The target is a DUF1795 domain-containing protein from Stigmatella, or possibly one domain of it: MHIECSLLARGYRADFRFTLVEANRLVDLEVGIGLADGSQRLATSTAGYIPVKDIVRFARYFEDHLSSLERNPDAQSEVFVPLELNFQLQAMEGEARAGGEGEFTLRVMVNVTGTGSPSGSVYVGCEGVIDAAHVRDFTTRLHELASQFAADGRR

The starting design is a 67-residue minibinder: MSLRDLPFKIRVEKDGDLYTALAPDGDILAVEAEDGRFYVLEDGELREVSREEAEEIIEEYERRLRQ

Co-folded model of the target and the binder:
């Protein structure tokens, strides 16, 4: 079973495809980055055995950033780095209002390091503007997915 | 469509250093560092190139797009 969530920025998109591996506990994740209309994918990476709780941590990262932007338009969150290192993401300067409107700069980087690479890590991605309201919808979807995966595992 | 017309930047990060892509092409990316130096990313490695070489890579990539 695959569930896909997407961040749709101005001109680019990041697609997150979750596959349930072990009920209530672990998912596989495929992350893809490309043009917003889906016509071209620039990079993709897959990681396995990601804890379901990391989906909630990902959602809270954005919620915290939006709260910071309400107080400070120059807010810059730390880079979000999952333990599996298949992508990195950073939310940066912008504007967010309590009513859900605003926009901010988002960089999404996909790990393209080859397993035989001798010299360390390589990421490829996109950096540009994303609507705050869209990101709030994305976090709602992440919370719903995490709750669904947890409930299925408790059966 | 030219990469310079995009409403976003294509980025490369190598060992924590951030670059802006000028011409992504399969196995080779021409990139610019913040200090203005140019590189090609090839098989996970950066090799410094001159501005002239970077421009040639971009022109060749754009020619392929037109074919």
């Amino acid at each position: 079973m695959h569930i896909e969530c997407s961040l749709l920025a101005r001109g680019y998109r990041a697609d997150f495809r979750f596959t349930l591996v072990e009920a209530n506990r672990l998912v596989d994740l495929e992350v893809g980055i490309g043009l917003a209309d889906g016509s071209q994918r620039l990079a993709t990476s897959t990681a396995g055995y990601i804890p379901v709780k990391d989906i909630v941590r990902f959602a809270r990262y954005f919620e915290d950033h939006l709260s910071s932007l309400e107080r400070n338009p120059d807010a810059q969150s730390e880079v979000f780095v999952p333990l599996e290192l298949n992508f990195q993401l950073q939310a940066m300067e912008g504007e967010a209002r309590a009513g859900g409107e605003g926009e901010f700069t988002l960089r999404v980087m996909v790990n393209v390091t080859g397993t035989g690479s001798p010299s360390g890590s390589v990421y490829v991605g996109c950096e540009g503007v994303i609507d705050a309201a869209h990101v709030r919808d994305f976090t709602t979807r992440l919370h719903e997915l995490a709750s669904q995966f947890a409930a299925d595992g408790r059966r | 469509m030219s990469l310079r017309d995009l409403p976003f930047k294509i980025r490369v990060e190598k060992d924590g250093d951030l670059y802006t892509a000028l011409a992504p092409d399969g196995d080779i990316l021409a990139v610019e560092a913040e200090d203005g130096r140019f590189y090609v990313l090839e098989d996970g490695e950066l090799r410094e190139v001159s501005r002239e070489e970077a421009e040639e890579i971009i022109e060749e990539y754009e020619r392929r797009l037109r074919q």

The site centers on the target's strand from Ser121 to Gly128 and the glycine- and serine-rich loop before it, with Tyr12, Leu35, Leu42, Arg107 and Met109 nearby. The binder's first strand pairs with that target strand through backbone hydrogen bonds. All structures and effects described here are computed, and none comes from experiment. Each step edits the working design, the best binder so far.

The first step combines Phe8→Trp and Lys14→Ser. With these edits, the binder likely ranks below the working design. In a binder loop, Phe8 nestles against target Gly11, Tyr12, Leu35 and Cys126. Tryptophan reaches target Arg10 but leaves Tyr12 and Cys126, perhaps because its larger ring fits poorly. On the first strand, Ser14 lacks the lysine's hydrogen bond to target Ser119, so either edit could be responsible.

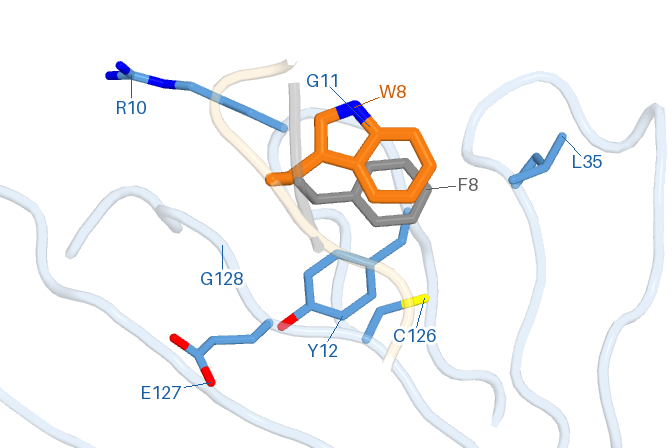
Phe8→Trp near target Gly11, Tyr12, Leu35 and Cys126, with the old side chain gray, the new one orange and target residues blue. Here and below, any dashes link polar atoms that lie close in one sampled model; the text goes by what most predictions agree on, which may be fewer bonds.

Next come Ile10→Phe, Asp15→Tyr and Glu45→Thr. Their predicted effect on affinity is strongly detrimental, and the variant cannot be placed reliably on the target. Ile10 normally rests against target Leu42, loop residue Asp15 hydrogen-bonds to target Ser121, and Glu45 only grazes the target loop. Either new ring might crowd the paired strands, but there is no dependable structure to check.

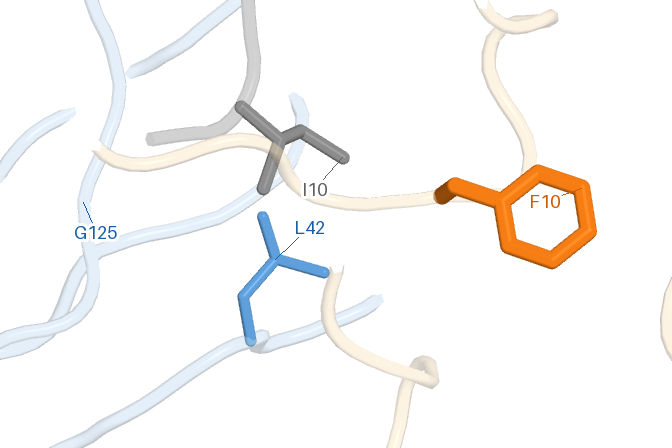
Ile10→Phe near target Leu42 and Gly125, with the variant laid onto the earlier pose.

Once Lys9→Arg, Lys14→Ser and Glu45→Lys are made, the binder is expected to grip the target far more tightly. Arg9 keeps the backbone bond to target Glu127. This time Ser14 hydrogen-bonds to target Ser119 and the backbones of Ser119 and Ser121, while Lys45, on the fifth strand, lies against target Ser117 and Pro118. Binder Gly44 gains a backbone bond to target Gly114, though Asp15 gives up its bonds to target Ser121. The small serine may let the target loop settle closer, but the credit belongs to the set. All three edits enter the working design.

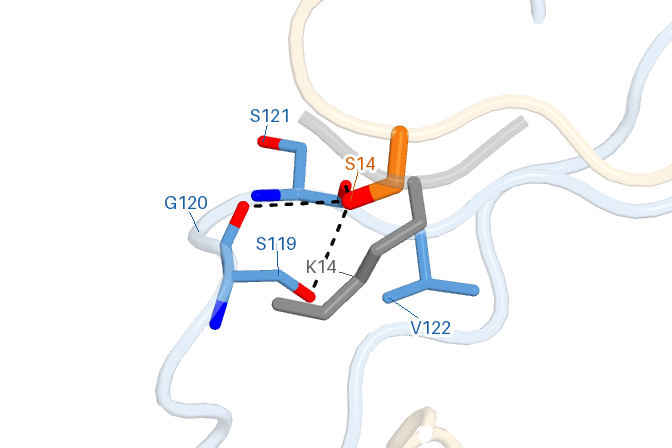
Lys14→Ser beside target Ser119, Gly120, Ser121 and Val122.

The variant with Glu13→Ile and Asp43→Val is predicted to perform far worse than the working design. Ile13 keeps its backbone pairing with target Tyr123 and adds contact with Met109, while loop position 43 still only brushes target Gly114. Binder Ser14, however, loses its bonds to the target backbone and its contact with Val122, which may outweigh the gain.

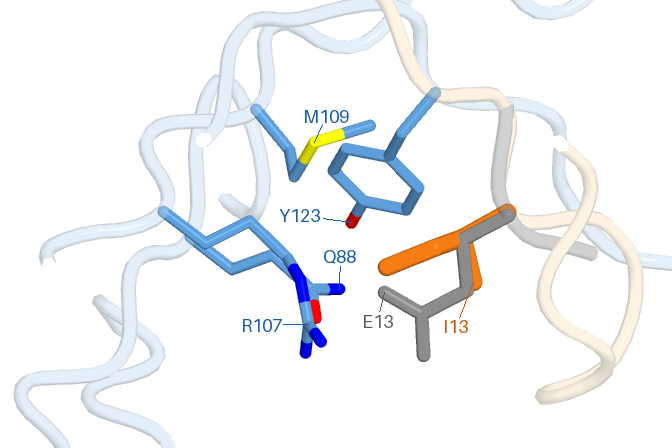
Glu13→Ile near target Arg107, Met109 and Tyr123.

The Lys45→Glu variant shows poorer predicted binding. Glutamate still meets target Ser117 but no longer Pro118, and binder Ser14 loses its hydrogen bonds to target Ser119. This lone reversal suggests that, in this design, position 45 influences how the target loop sits.

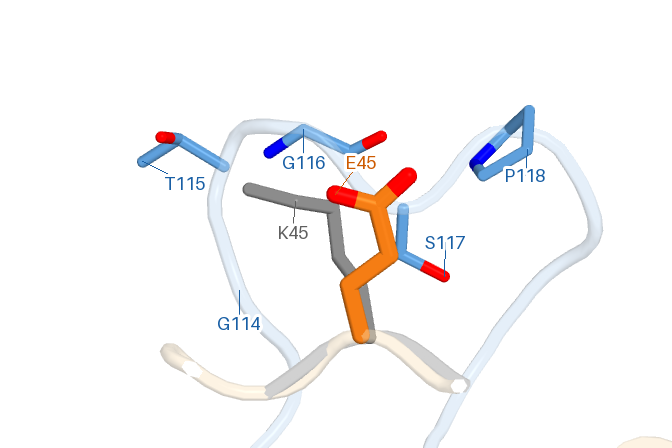
Lys45→Glu beside target Ser117 and Pro118.

With Lys45→Val, the binder likely ranks alongside the working design. Valine touches target Gly114 and Ser117, and Ser14 keeps its bonds. A positive charge therefore seems unnecessary beside this uncharged stretch of loop. Lys45 stays, since a tie does not replace the working design.

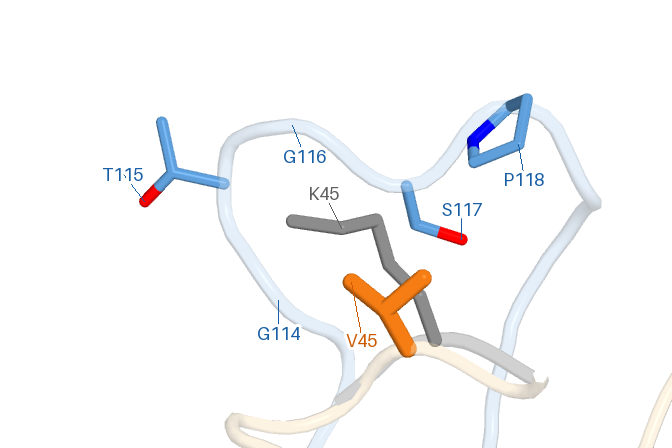
Lys45→Val beside target Gly114, Ser117 and Pro118.

For Phe8→Trp with Arg9→Trp, the computed effect on affinity is severely detrimental, and no credible binding arrangement emerges. Adjacent bulky rings may disturb both the niche around target Tyr12 and the strand pairing at target Glu127, though their separate effects are unknown.

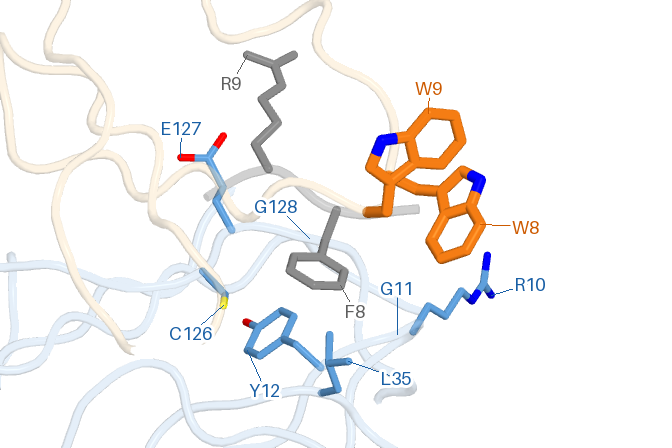
Phe8→Trp and Arg9→Trp near target Tyr12, Cys126 and Glu127, with the variant laid onto the earlier pose.

Once Arg9→His is made, the modelled grip is much looser. The backbone bond to target Glu127 survives, but farther along the strand Ser14 loses its hold on target Ser119 and Val122. A long, positive side chain may suit the acidic Glu127 better than histidine does, although the local contacts do not explain so large a drop.

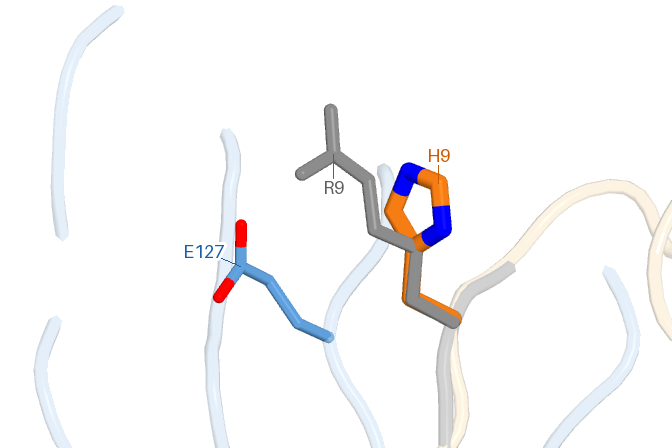
Arg9→His beside target Glu127.

Against the target, the Pro24→Leu variant is predicted to perform better. Proline, on the binder's second strand, makes no lasting contact, whereas leucine just reaches target Gln40 and Leu42. Binder Leu29 also meets target Val124, and Asp15 bonds to the backbone of target Gly120, though Ser14 loses its bond to the Ser119 backbone. Removing proline may let the binder's sheet sit more comfortably. Leu24 is carried forward.

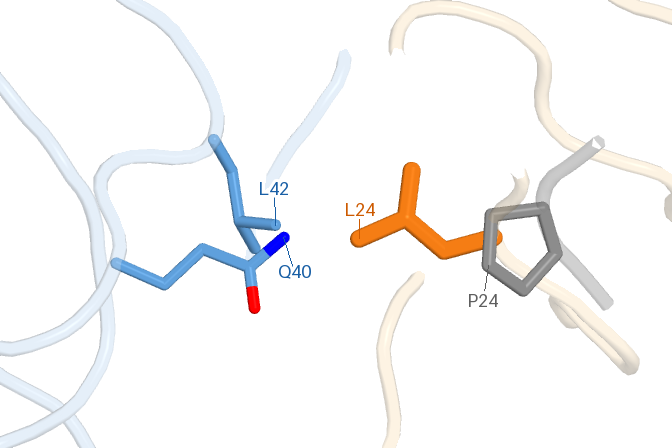
Pro24→Leu near target Gln40 and Leu42.

The variant with Glu13→Leu and Asp25→Leu shows better computed binding. Position 13 keeps its backbone bond to target Tyr123, and position 25, on the second strand, stays clear of the target, so the contacts offer no explanation. Shedding negative charge or steadying the binder's strands might contribute. Both leucines join the working design.

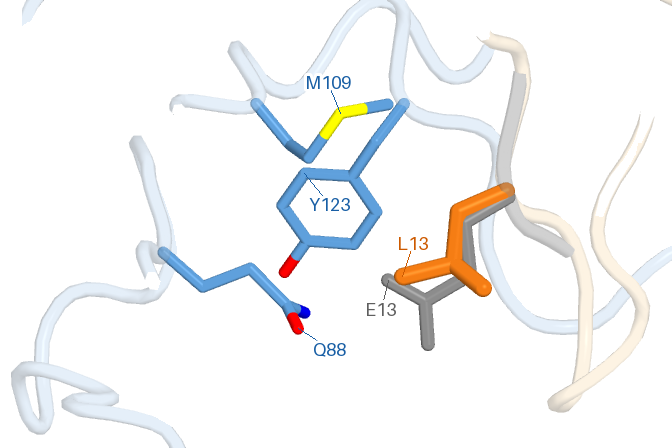
Glu13→Leu near target Gln88, Met109 and Tyr123.

With Phe8→Val, Asp15→Asn and Leu41→Tyr, the binder likely ranks far below the working design. The smaller Val8 no longer reaches target Leu35, and Asn15 bonds to target Ser121 but leaves Ser119 and Gly120. On the fourth strand, Tyr41 only skims target Val122, where leucine sits snugly. Ser14 also loses its contacts, and the new ones made by binder Leu6, Ile10 and Leu13 apparently cannot compensate.

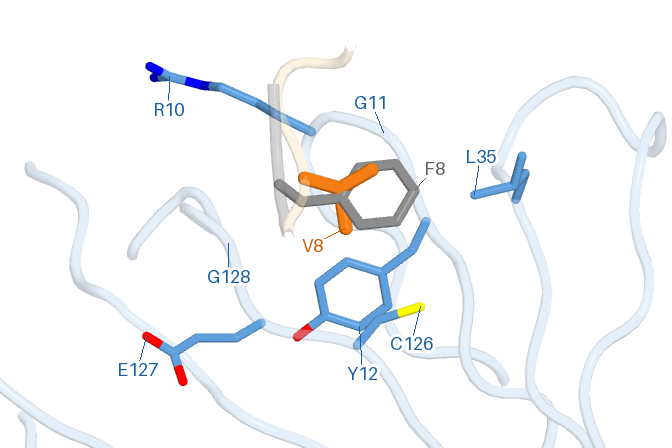
Phe8→Val near target Gly11, Tyr12, Leu35 and Cys126.

The expected effect of Val12→Arg with Leu41→Val is a large loss of affinity, with no trustworthy model of the complex. Binder Val12 lies in light contact with target Met109 and Val122 to Val124, a largely nonpolar setting that may not accommodate a long, charged arginine. Shortening Leu41 could also remove its contact with target Val122.

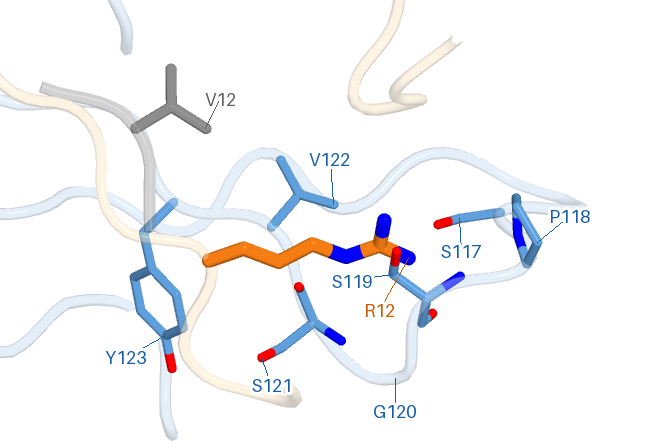
Val12→Arg near target Ser121, Val122 and Tyr123, with the variant laid onto the earlier pose.

Once Arg11→Met is made, the binder is expected to hold the target about as tightly as before. Methionine keeps the backbone bond to target Gly125 and still touches Glu127, but gives up the salt bridge to it and the contact with Met109. It also removes a positive charge from beside target Arg107, so lost attraction and relieved repulsion may cancel. Arg11 remains.

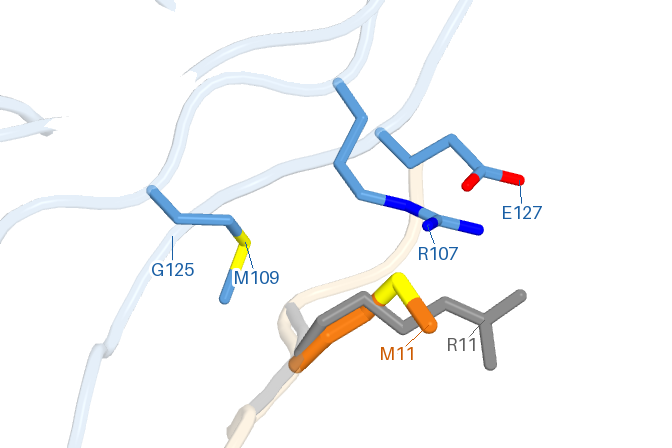
Arg11→Met among target Arg107, Met109, Gly125 and Glu127.

The Leu13→Met variant is predicted to perform on par with the working design. Methionine preserves the pairing with target Tyr123 and reaches Met109, while binder Ser14 slips off target Val122. The extra contact brings no evident advantage, and Leu13 stays.

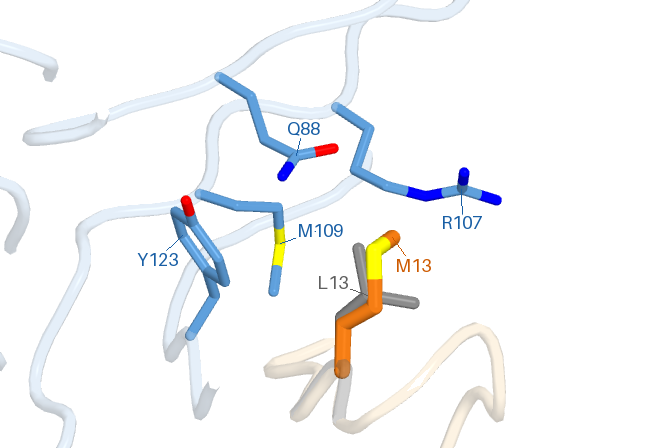
Leu13→Met near target Met109 and Tyr123.

The variant with Arg9→Lys and Lys45→Glu shows essentially unchanged predicted binding and is not adopted. Lys9 keeps the backbone bond to target Glu127, and Glu45 lies against target Gly116 and Ser117. Binder Ser14 and Asp15 shed some contacts, but Ser14 now retains its hydrogen bonds. The earlier cost of Glu45 thus seems to depend on the surrounding sequence.

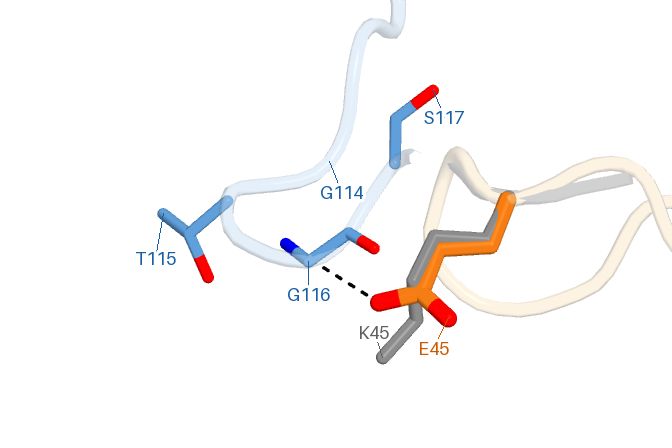
Lys45→Glu beside target Gly116 and Ser117.

With Leu41→Met and Lys45→Arg, the binder likely ranks level with the working design, which stays as it is. Position 41 moves from target Val122 to Val124, one nonpolar partner for another. Arg45 trades contact with target Ser117 for a hydrogen bond to the Thr115 backbone. Both look like even exchanges.

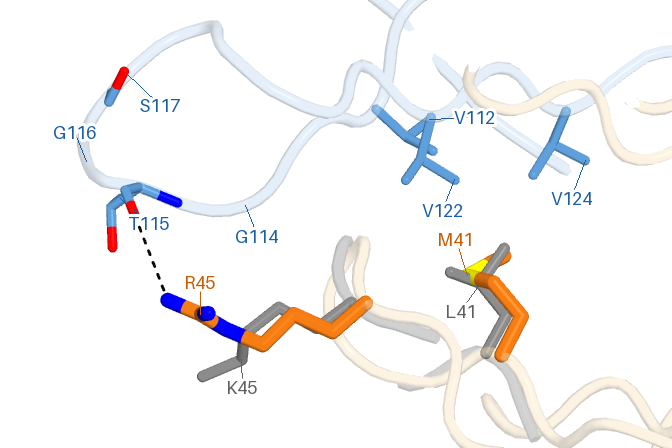
Leu41→Met and Lys45→Arg near target Thr115, Ser117, Val122 and Val124.

For Asp15→Leu, Leu18→Trp and Lys45→Phe, the predicted effect on affinity is detrimental. On the second strand, Trp18 adds target Met109 to the existing contact with Arg107. Phe45 spreads over target Gly116 to Pro118, and binder Arg9 gains a salt bridge to target Glu127. Yet Leu15 cannot reproduce the aspartate's bonds to the backbones of target Gly120 and Ser121, and Ser14 loses its hydrogen bonds too. Added bulk seems a poor substitute for these polar links.

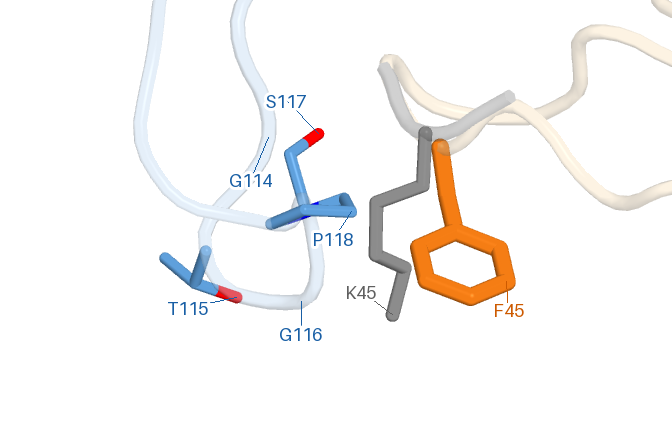
Lys45→Phe beside target Gly116, Ser117 and Pro118.

Once Leu24→Val is made, the computed grip is about the same. Leu24 rests against target Gln40 in the working design, and the shorter valine loses this contact at no apparent cost. The earlier gain therefore probably owes more to removing proline than to touching the target. Leu24 is kept.

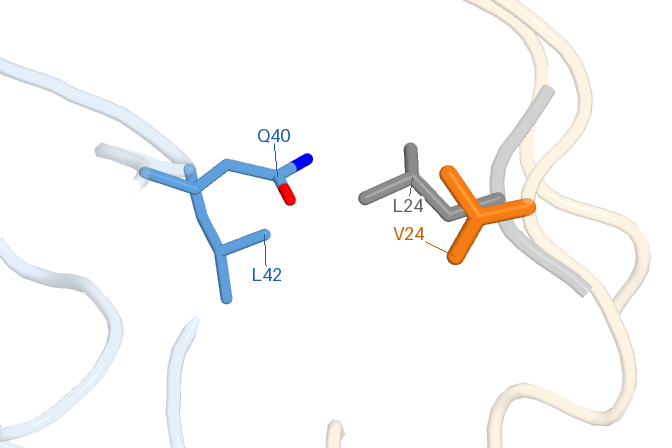
Leu24→Val near target Gln40 and Leu42.

The variant with Arg11→Tyr, Ser14→Thr and Gly44→Leu is predicted to perform far worse. Tyr11 loses the salt bridge to target Glu127, although methionine does without it. Thr14 loses the bond to target Ser119, loop residue Leu44 touches target Val112 in place of glycine's backbone bond to Gly114, and binder Asp15 lets go of the target loop. Crowding at that loop is a plausible cause, but no edit is isolated.

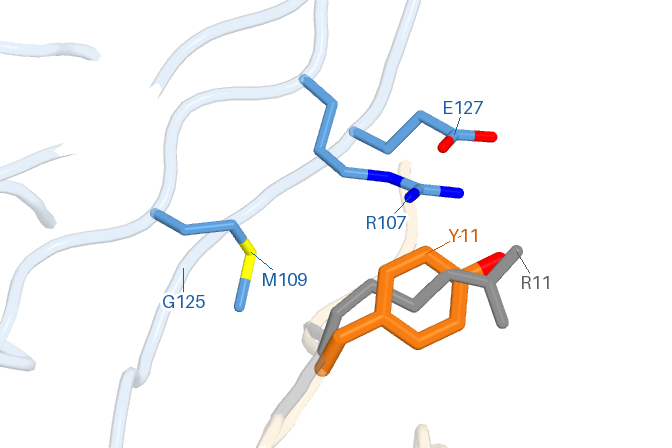
Arg11→Tyr among target Arg107, Met109, Gly125 and Glu127.

The best design overall carries Lys9→Arg, Glu13→Leu, Lys14→Ser, Pro24→Leu, Asp25→Leu and Glu45→Lys. It has a confidently modelled interface and is predicted to bind far better than the start.

Its sequence is: MSLRDLPFRIRVLSDGDLYTALALLGDILAVEAEDGRFYVLEDGKLREVSREEAEEIIEEYERRLRQ

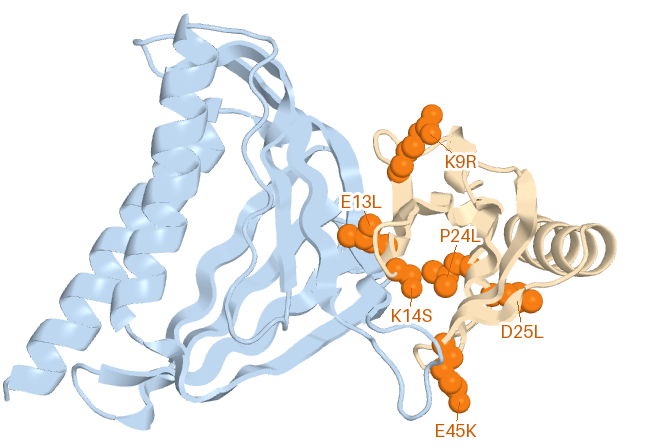
The final complex, with the target pale blue, the binder pale orange and side chains that differ from the start as orange spheres.

For this target, the predictions favor a binder strand whose positions 9, 11 and 13 pair with the backbones of target Glu127, Gly125 and Tyr123. They favor arginine or lysine at 9, arginine or methionine at 11, and leucine or methionine at 13. Around that strand, the best design keeps Phe8 in the niche by target Tyr12 and Leu35, Ile10 against target Leu42, a small Val12, and Leu41 against target Val122, where methionine also appears acceptable.

At the target loop, the predictions favor small residues that make hydrogen bonds: Ser14, Asp15 and Gly44. Weakened Ser14 bonding accompanies many of the predicted losses. Position 45 tolerates several side chains, though glutamate is unreliable there, and position 24 does well with leucine or valine.

The clearest things to avoid are histidine at 9 and proline at 24. Aromatic replacements at 8 to 11, arginine at 12 and bulkier residues at 14, 15 or 44 also warrant caution, although the evidence against them comes only from combined edits.